# Side-chain substitutions in a minibinder against ADP-ribosylation/crystallin J1

The target is a bacterial protein annotated as ADP-ribosylation/crystallin J1, or possibly a single domain of it. Its binding site spans loops, helices and a short stretch of strand, mixing aromatic and proline rings with charged side chains.

Target sequence: MIAPTRLYRPVGEAELALIEAAGWRAFPPRLAEQPIFYPVLNFEYAEQIARDWNSKHEDAGVGYVVEFDLTGDPTGRWPVQIAGGRTHQELWVPAEELDAFNELIDGKIRLSATYREGRMVGKAE

The starting design is a helical minibinder of 84 residues.

Starting sequence: NAALIIKIHQELNDGKKKIADKYDEKSDPKIVKKEMLNVIKSLKKKYKGVMPKAFDYMEKQVNKFFNNEELFKKFMTLIHAMFH

Predicted starting complex, target first:
């Protein structure tokens, strides 16, 4: 039995709203300005971005970490990219491949943590 | 073209890593801004027409973040975390 791959993504208010509008089953299409979608493999990496970037530098003053599972192993198609130490792992999903990525999502995208102005204000589970 | 976009992002990250290795949050934002814009503009010229809106957006983000000392320091902290 192959264990599902758990991934995370730091999102702001606008992207979270689009995820909710898609019934928590899909990430929104990329804008032309943003040709790569970056899911991350480590909660701590997503937390660092959501807490220290999204919640401090976006107008809404809030950042979120969402989590989701994929069927199978996505790293054959989208190799792991290391953006620092071992806790800074991400996939690079080109915008034109996002529909295929969304089809691999097993179940729903779930809100894992909420941060406001650099502090965690909510955690699921 | 997915393969070409991936290649461009690898080259962007190479440039970002060199900047992260050379500079930190105490560096002069004007110097780092110029080097970061040079990386982006060099790739924009090398890959003319491939993802022009993405390159334009990157230049806008660099200008936004390097015009404010607080934002510059947090940006440098972020890229150091990504590459260290």
């Amino acid at each position: 039995m192959i264990a599902p791959t758990r991934l995370y993504r730091p999102v702001g208010e606008a992207e979270l709203a689009l995820i909710e509008a898609a019934g928590w089953r899909a990430f929104p299409p990329r804008l032309a300005e943003q040709p790569i979608f970056y899911p991350v493999l480590n909660f701590e990496y997503a937390e660092q971005i959501a807490r220290d970037w999204n919640s401090k530098h976006e107008d809404a003053g809030v950042g979120y970490v969402v989590e989701f599972d994929l069927t199978g192993d996505p790293t054959g198609r989208w190799p792991v990219q290391i953006a620092g130490g071992r806790t800074h792992q991400e996939l690079w999903v080109p915008a034109e491949e996002l529909d295929a990525f969304n089809e691999l999502i097993d179940g729903k995208i779930r809100l894992s943590a909420t941060y406001r102005e650099g502090r965690m204000v909510g955690k699921a589970e | 073209n997915a393969a070409l976009i991936i290649k461009i992002h690898q080259e962007l990250n190479d440039g970002k890593k060199k900047i992260a290795d050379k500079y930190d949050e105490k560096s002069d934002p004007k110097i780092v801004k110029k080097e970061m814009l040079n990386v982006i503009k060099s790739l924009k010229k090398k890959y003319k027409g491939v993802m022009p809106k993405a390159f334009d957006y990157m230049e806008k983000q660099v200008n936004k973040f390097f015009n404010n000392e607080e934002l510059f320091k947090k940006f440098m902290t972020l890229i150091h975390a990504m590459f260290h």

Binder helix 1 lies against target Ile36, Trp92, Pro94 and Glu96. Helix 3 meets the target loop from Ala32 to Pro35, and helix 4 reaches target Trp53, His57 and Ala83. All structures and binding effects here are computed predictions, and experiments could show otherwise. Each candidate is made from, and compared with, the incumbent, meaning the best design so far.

## Q10F

Binder Gln10, in helix 1, rests against target Trp92. Taken on its own, Q10F is predicted to disfavor binding. The candidate has no reliable bound pose, so its contacts are unknown. A rigid phenyl ring may fit poorly where flexible glutamine can adapt to the tryptophan.

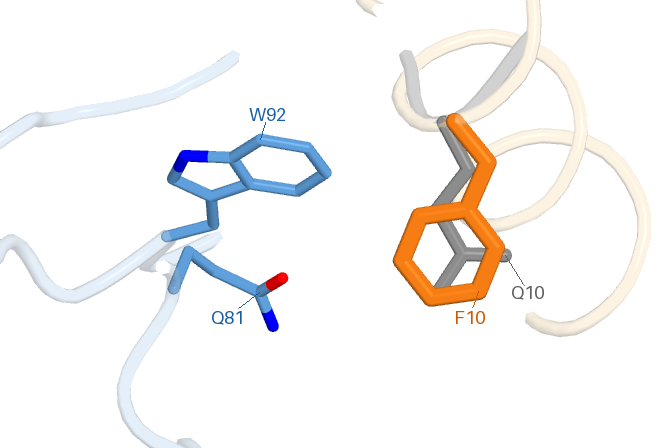
Q10F is overlaid on the earlier pose, with the old side chain gray, the new one orange, and target Gln81 and Trp92 blue. Dashes in these pictures mark polar contacts in a single prediction; the text follows the consensus of the predictions, so the two can differ.

## N13M

One turn along helix 1, binder Asn13 also touches target Trp92. Relative to the incumbent, predicted binding persists essentially unchanged with N13M. Methionine keeps the tryptophan contact, which suggests that extra hydrophobicity adds little here. Asn13 stays.

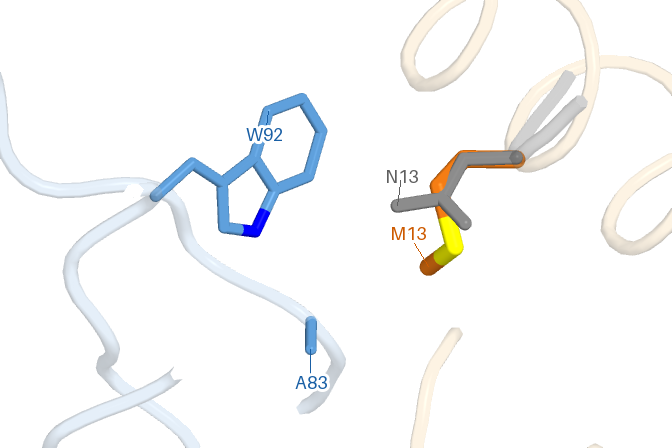
N13M is shown with target Ala83 and Trp92.

## M51K and K53R

Binder Met51, in a loop, contacts target Pro35, while binder Lys53 in helix 3 contacts target Ala32. In modelled binding, the candidate with M51K and K53R is impaired. It cannot be placed on the target with confidence. Putting a charge against the nonpolar proline ring is a plausible cause, but the effects of the two substitutions cannot be separated.

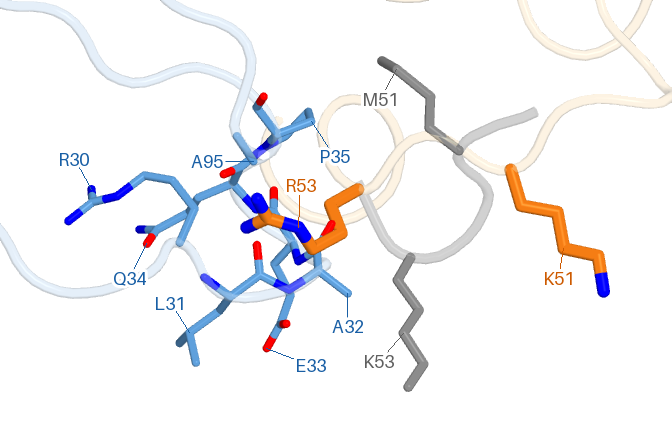
M51K and K53R are overlaid on the earlier pose near target Arg30 through Pro35 and Ala95.

## I6K

Binder Ile6, in helix 1, sits against target Trp92 and Pro94. By itself, I6K appears in the prediction to disfavor binding. No dependable pose emerges. The target's rings probably need a nonpolar partner and offer little compensation for stripping water from lysine's charge.

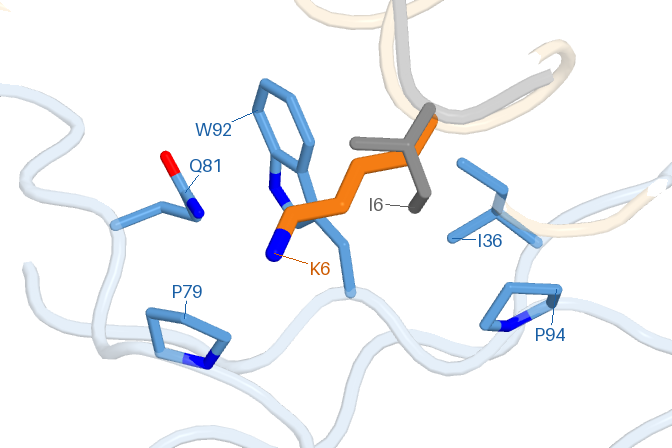
I6K is overlaid on the earlier pose among target residues including Ile36, Trp92 and Pro94.

## M82P

Binder Met82, in helix 4, touches target Ala83 and shares a backbone-to-backbone hydrogen bond with target Gly84. Against the incumbent, computed binding improves greatly with M82P, and this candidate becomes the incumbent.

The pose shifts, bringing Pro82 onto target Trp53. Binder Asn13 gains a hydrogen bond to the backbone of target Ile82, and binder Tyr57 and His80 meet target Gln34 and Ala83, respectively. Hydrogen bonds from binder Ala2 to target Glu96 and from binder His9 to target Tyr38 disappear, and binder Leu78 leaves Trp53. The gain probably reflects this reseating, with a nonpolar side chain at position 82 covering the tryptophan.

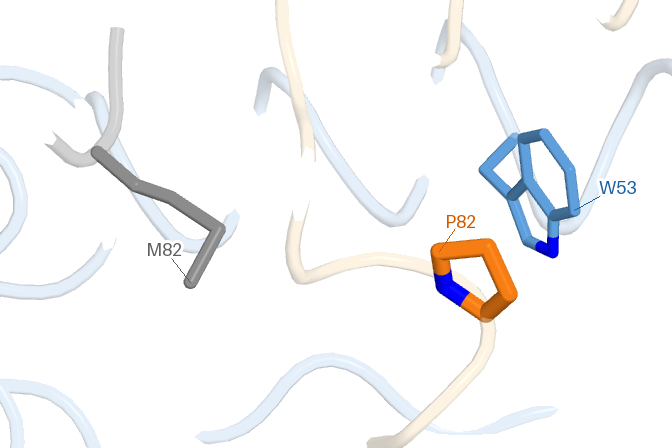
M82P is shown beside target Trp53, with the old binder overlaid on the new pose.

## H80N and H84K

Binder His80, in helix 4, touches target Ala83. The binder's terminal His84 lies against target Tyr38 and Ile49, hydrogen-bonds to Glu90, and bonds through its backbone to Arg9 and Arg30. Taken together, H80N and H84K are predicted to be binding-neutral and are not adopted. Neither new residue holds a stable contact, while binder Ala2 regains its backbone bond to target Glu96. The contacts do not readily explain why so much loss costs so little.

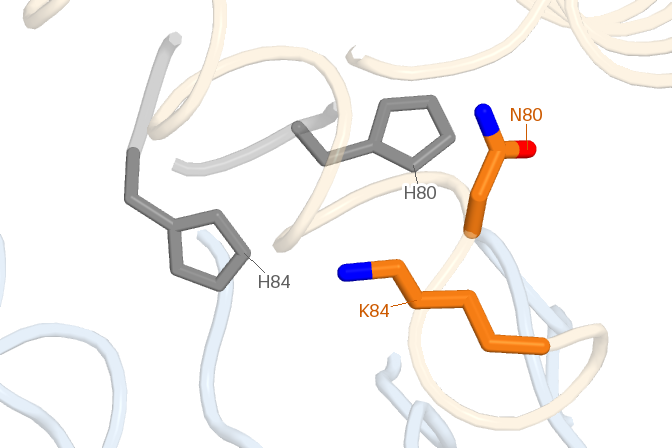
H80N and H84K are shown with the old binder overlaid on the new pose.

## A20I

Binder Ala20, in helix 1, has no lasting contact with the target. In predicted binding, the A20I candidate is about unchanged, and the incumbent stands. Isoleucine also seems too distant to contribute directly. Elsewhere, binder Asn13 loses its hydrogen bond to target Ile82.

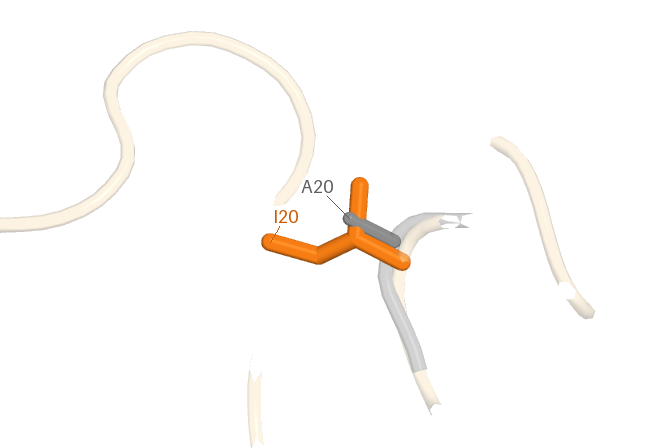
A20I is shown with no target residue near enough to draw.

## A2Q

Binder Ala2, early in helix 1, nestles against target Pro94 and Glu96. On its own, A2Q is expected to disfavor binding. Glutamine nevertheless keeps these contacts and adds a hydrogen bond to Glu96, and binder Ile79 reaches target Gly84. The contacts leave the decline unexplained, although ordering and dehydrating a long polar side chain may cost more than its bond returns.

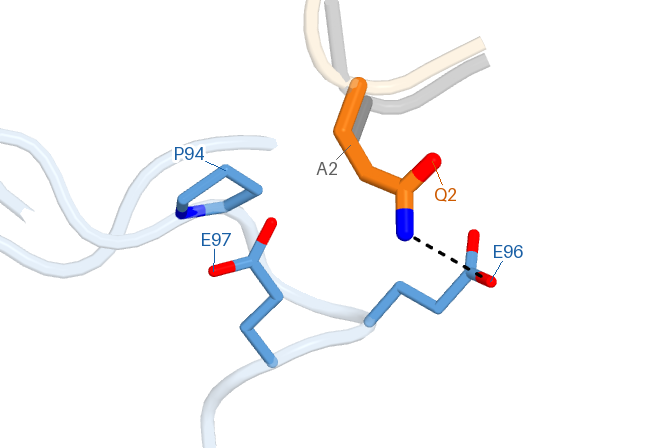
A2Q is shown with target Pro94, Glu96 and Glu97.

## K17Q and A20I

In binder helix 1, Lys17 hydrogen-bonds to the backbone of target Ile82, while Ala20 lies off the interface. With K17Q and A20I, predicted binding improves over the incumbent, and both substitutions are carried forward.

Gln17 only grazes target Gly84, and Ile20 remains out of contact. Binder Ala2 recovers its backbone bond to target Glu96, and binder Ile79 and His80 gain packing against target Ala83 and Trp92, respectively. Because A20I alone is neutral, K17Q is the likely contributor, either independently or together with Ile20. Releasing the lysine's bond may let nearby residues settle more favorably.

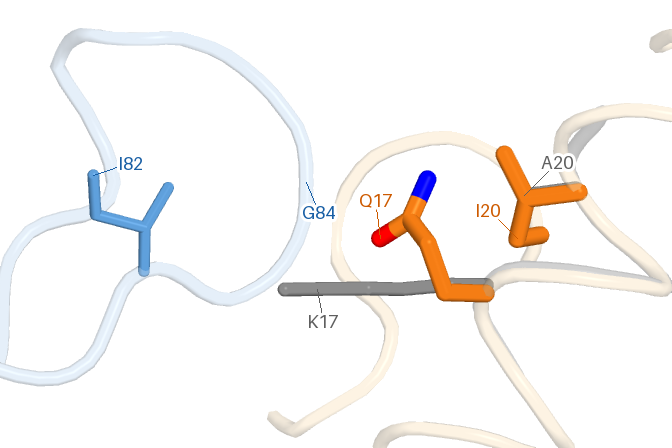
K17Q and A20I are shown with target Ile82 and Gly84.

## P82L

Binder Pro82, in helix 4, rests on target Trp53. Modelled binding of the P82L candidate is effectively unchanged, so proline stays. Leucine keeps the tryptophan contact. Binder Leu78 gains target Asp52 and Trp53, and the binder's His84 backbone bonds to target Gln34. Meanwhile, binder Glu70 loses its salt bridge to target Lys56, and binder Lys74 leaves target Asp52 and the like-charged Lys56. Covering Trp53 therefore seems to matter more than proline's particular backbone geometry.

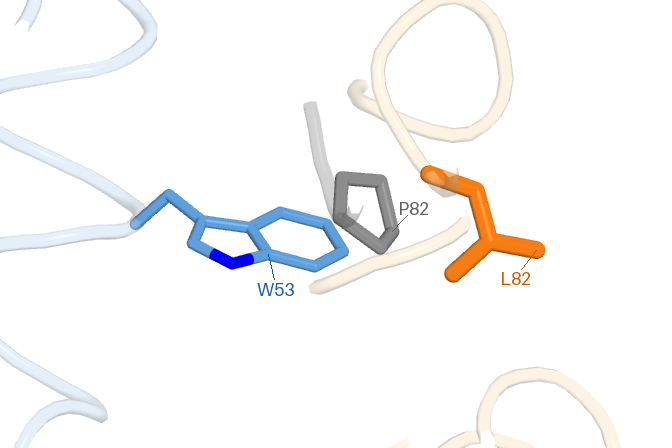
P82L is shown against target Trp53.

## I5R

Binder Ile5, in helix 1, packs against target Pro35 and Ile36. Taken alone, I5R is predicted to disfavor binding strongly. The candidate yields no trustworthy pose. Long, charged arginine is probably a poor match for a nonpolar patch that branched isoleucine can cover closely.

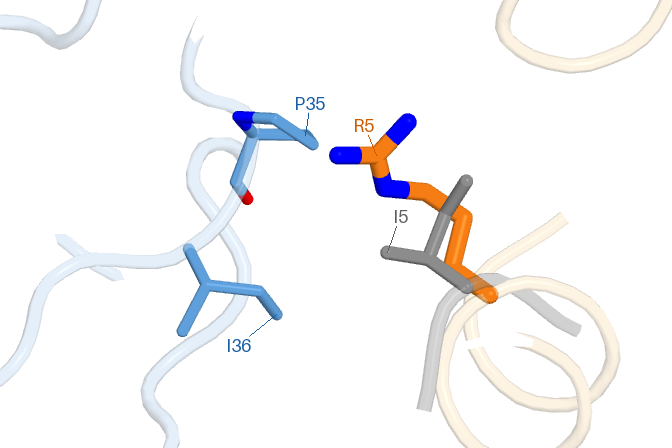
I5R is overlaid on the earlier pose beside target Pro35 and Ile36.

## K53Y

Binder Lys53, in helix 3, lies along target Ala32 and Glu33. Compared with the incumbent, computed binding holds about level with K53Y, which is not adopted. Tyrosine touches the same residues, and binder Phe75 gains contact with target Trp53. Packing here apparently does not depend on a positive charge, despite the neighboring glutamate.

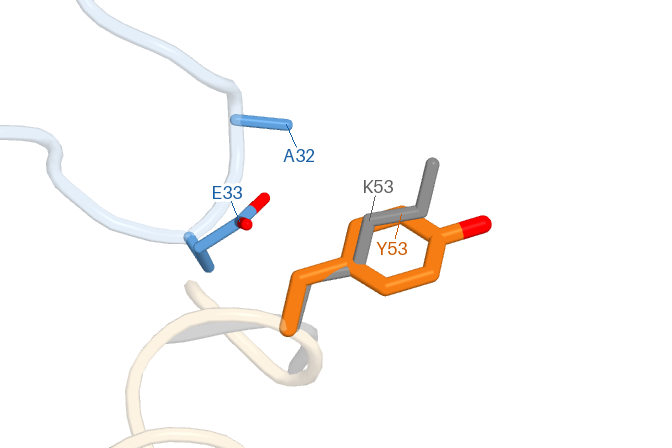
K53Y is shown with target Ala32 and Glu33.

## Y57L and L71K

Binder Tyr57, in helix 3, contacts target Glu33 and Gln34, and binder Leu71, in helix 4, contacts target Trp53 and His57. In predicted binding, the candidate with Y57L and L71K is impaired.

Leu57 retains only Glu33, and Lys71 has no stable partner. Contacts around binder helix 4 rearrange, with Thr77 gaining target Gln48 and His80 losing a hydrogen bond to target Glu90, among other changes. Shorter reach at position 57 or lost nonpolar packing at 71 could be responsible, and neither is tested alone.

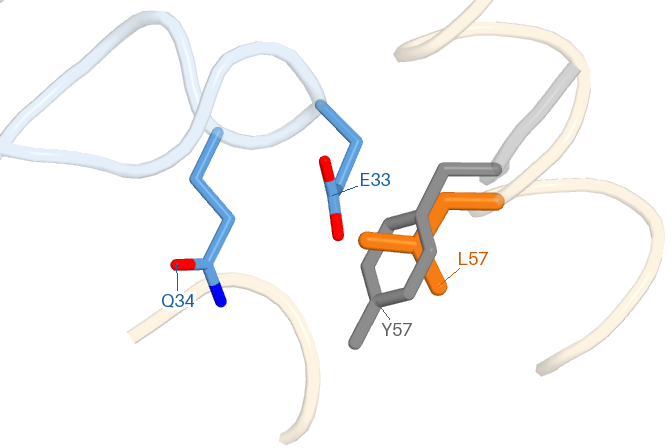
Y57L is shown with target Glu33 and Gln34.

## E70D

Binder Glu70, in helix 4, forms a salt bridge with target Lys56. By itself, E70D appears binding-neutral in the prediction, and glutamate is retained. Aspartate preserves the bridge, probably because the flexible lysine can accommodate a shorter acid.

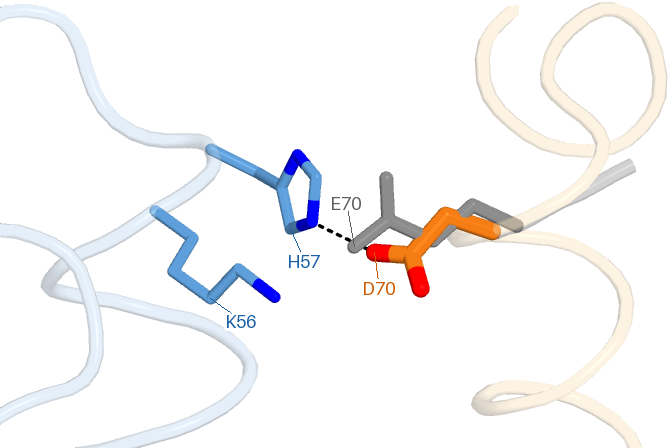
E70D is shown with target Lys56 and His57.

## A54K

Binder Ala54, in helix 3, sits against target Pro35. Relative to the incumbent, predicted binding deteriorates sharply with A54K. Lysine touches target Glu33 as well as Pro35, but binder Tyr57 loses target Gln34. The small methyl group likely permits a close approach to this loop that a long, charged side chain disrupts.

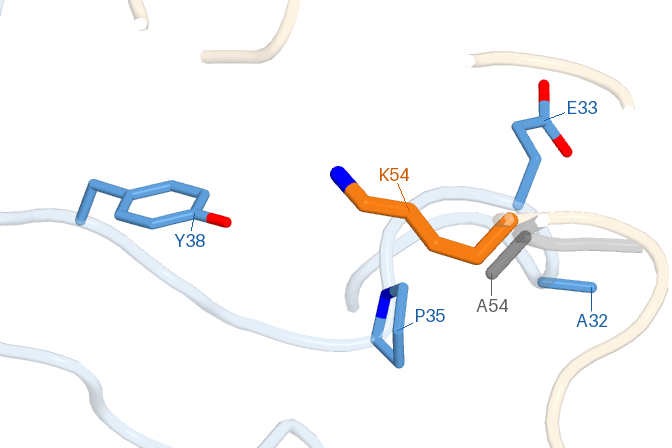
A54K is shown with target Ala32, Glu33, Pro35 and Tyr38.

## M76K

Binder Met76, in helix 4, makes no persistent target contact. In modelled binding, the M76K candidate is improved, and it becomes the incumbent.

Lys76 has no steady partner on the target either. Elsewhere, binder Lys64 now lies against target Trp53 and hydrogen-bonds to the backbone of target His57, and binder Leu78 meets target Asp52. Binder Lys74 stops packing against Asp52 and is no longer close to the like charge of target Lys56, while binder Ile79 leaves target Ala83. The benefit is presumably indirect, and the contacts do not show how position 76 produces it.

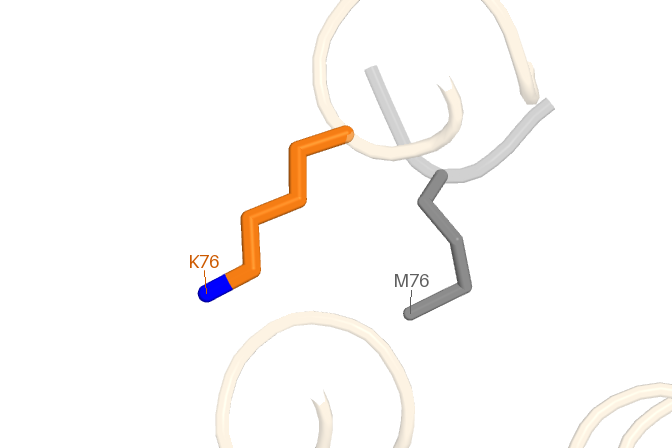
M76K is shown with no target residue within drawing range.

## N1D

Binder Asn1, in the amino-terminal loop, only brushes target Glu96. Taken on its own, N1D is predicted to be binding-neutral and is not kept. Aspartate makes equally marginal contact, perhaps too little for charge repulsion to matter. Binder Phe65 loses contact with target Trp53 at no evident cost.

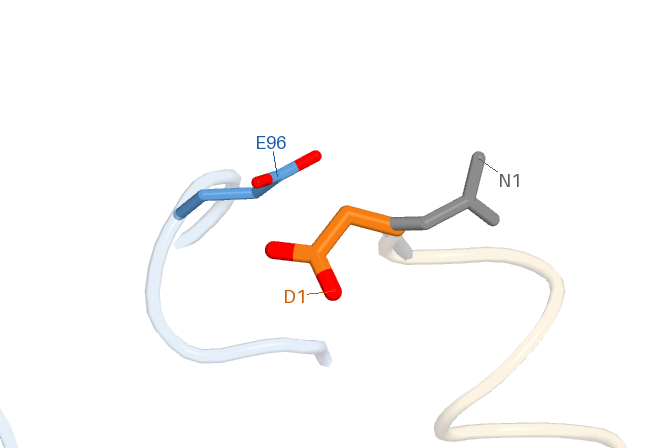
N1D is shown near target Glu96.

## The resulting design and the target's preferences

The best design carries K17Q, A20I, M76K and M82P. It is predicted to bind far better than the starting design, and its interface is modelled with confidence.

Final sequence: NAALIIKIHQELNDGKQKIIDKYDEKSDPKIVKKEMLNVIKSLKKKYKGVMPKAFDYMEKQVNKFFNNEELFKKFKTLIHAPFH

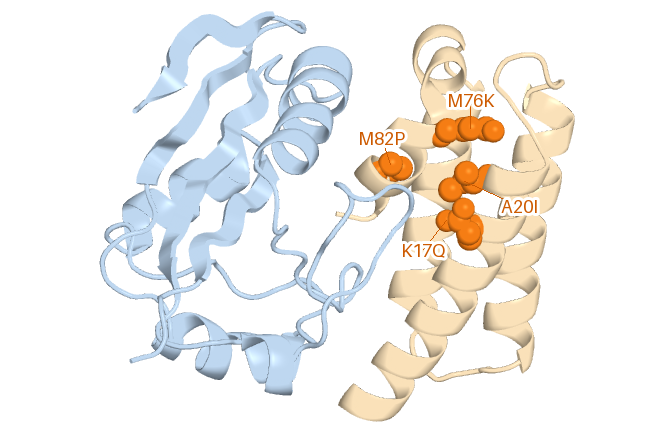
The final complex is shown with the target pale blue, the binder pale orange, and side chains that differ from the start as orange spheres.

The predictions favor nonpolar side chains at binder positions 5 and 6, covering target Pro35, Ile36, Trp92 and Pro94. They prefer small alanine at binder positions 2 and 54, where the helices approach target prolines, and glutamine over phenylalanine at position 10. Target Trp53 is the other apparent anchor, served about equally by proline or leucine at binder position 82. Binder Tyr57 and Leu71 are best retained, although their separate contributions are unresolved.

Around this core, either acid at binder position 70 pairs with target Lys56, and positions 1, 13, 53, 80 and 84 tolerate at least some change. Glutamine at 17, tested alongside Ile20, and lysine at 76 are favored despite little or no direct contact. The predictions argue most clearly against long, positively charged side chains at binder positions 5, 6 and 54, where the target's nonpolar surface appears to need compact hydrophobic partners.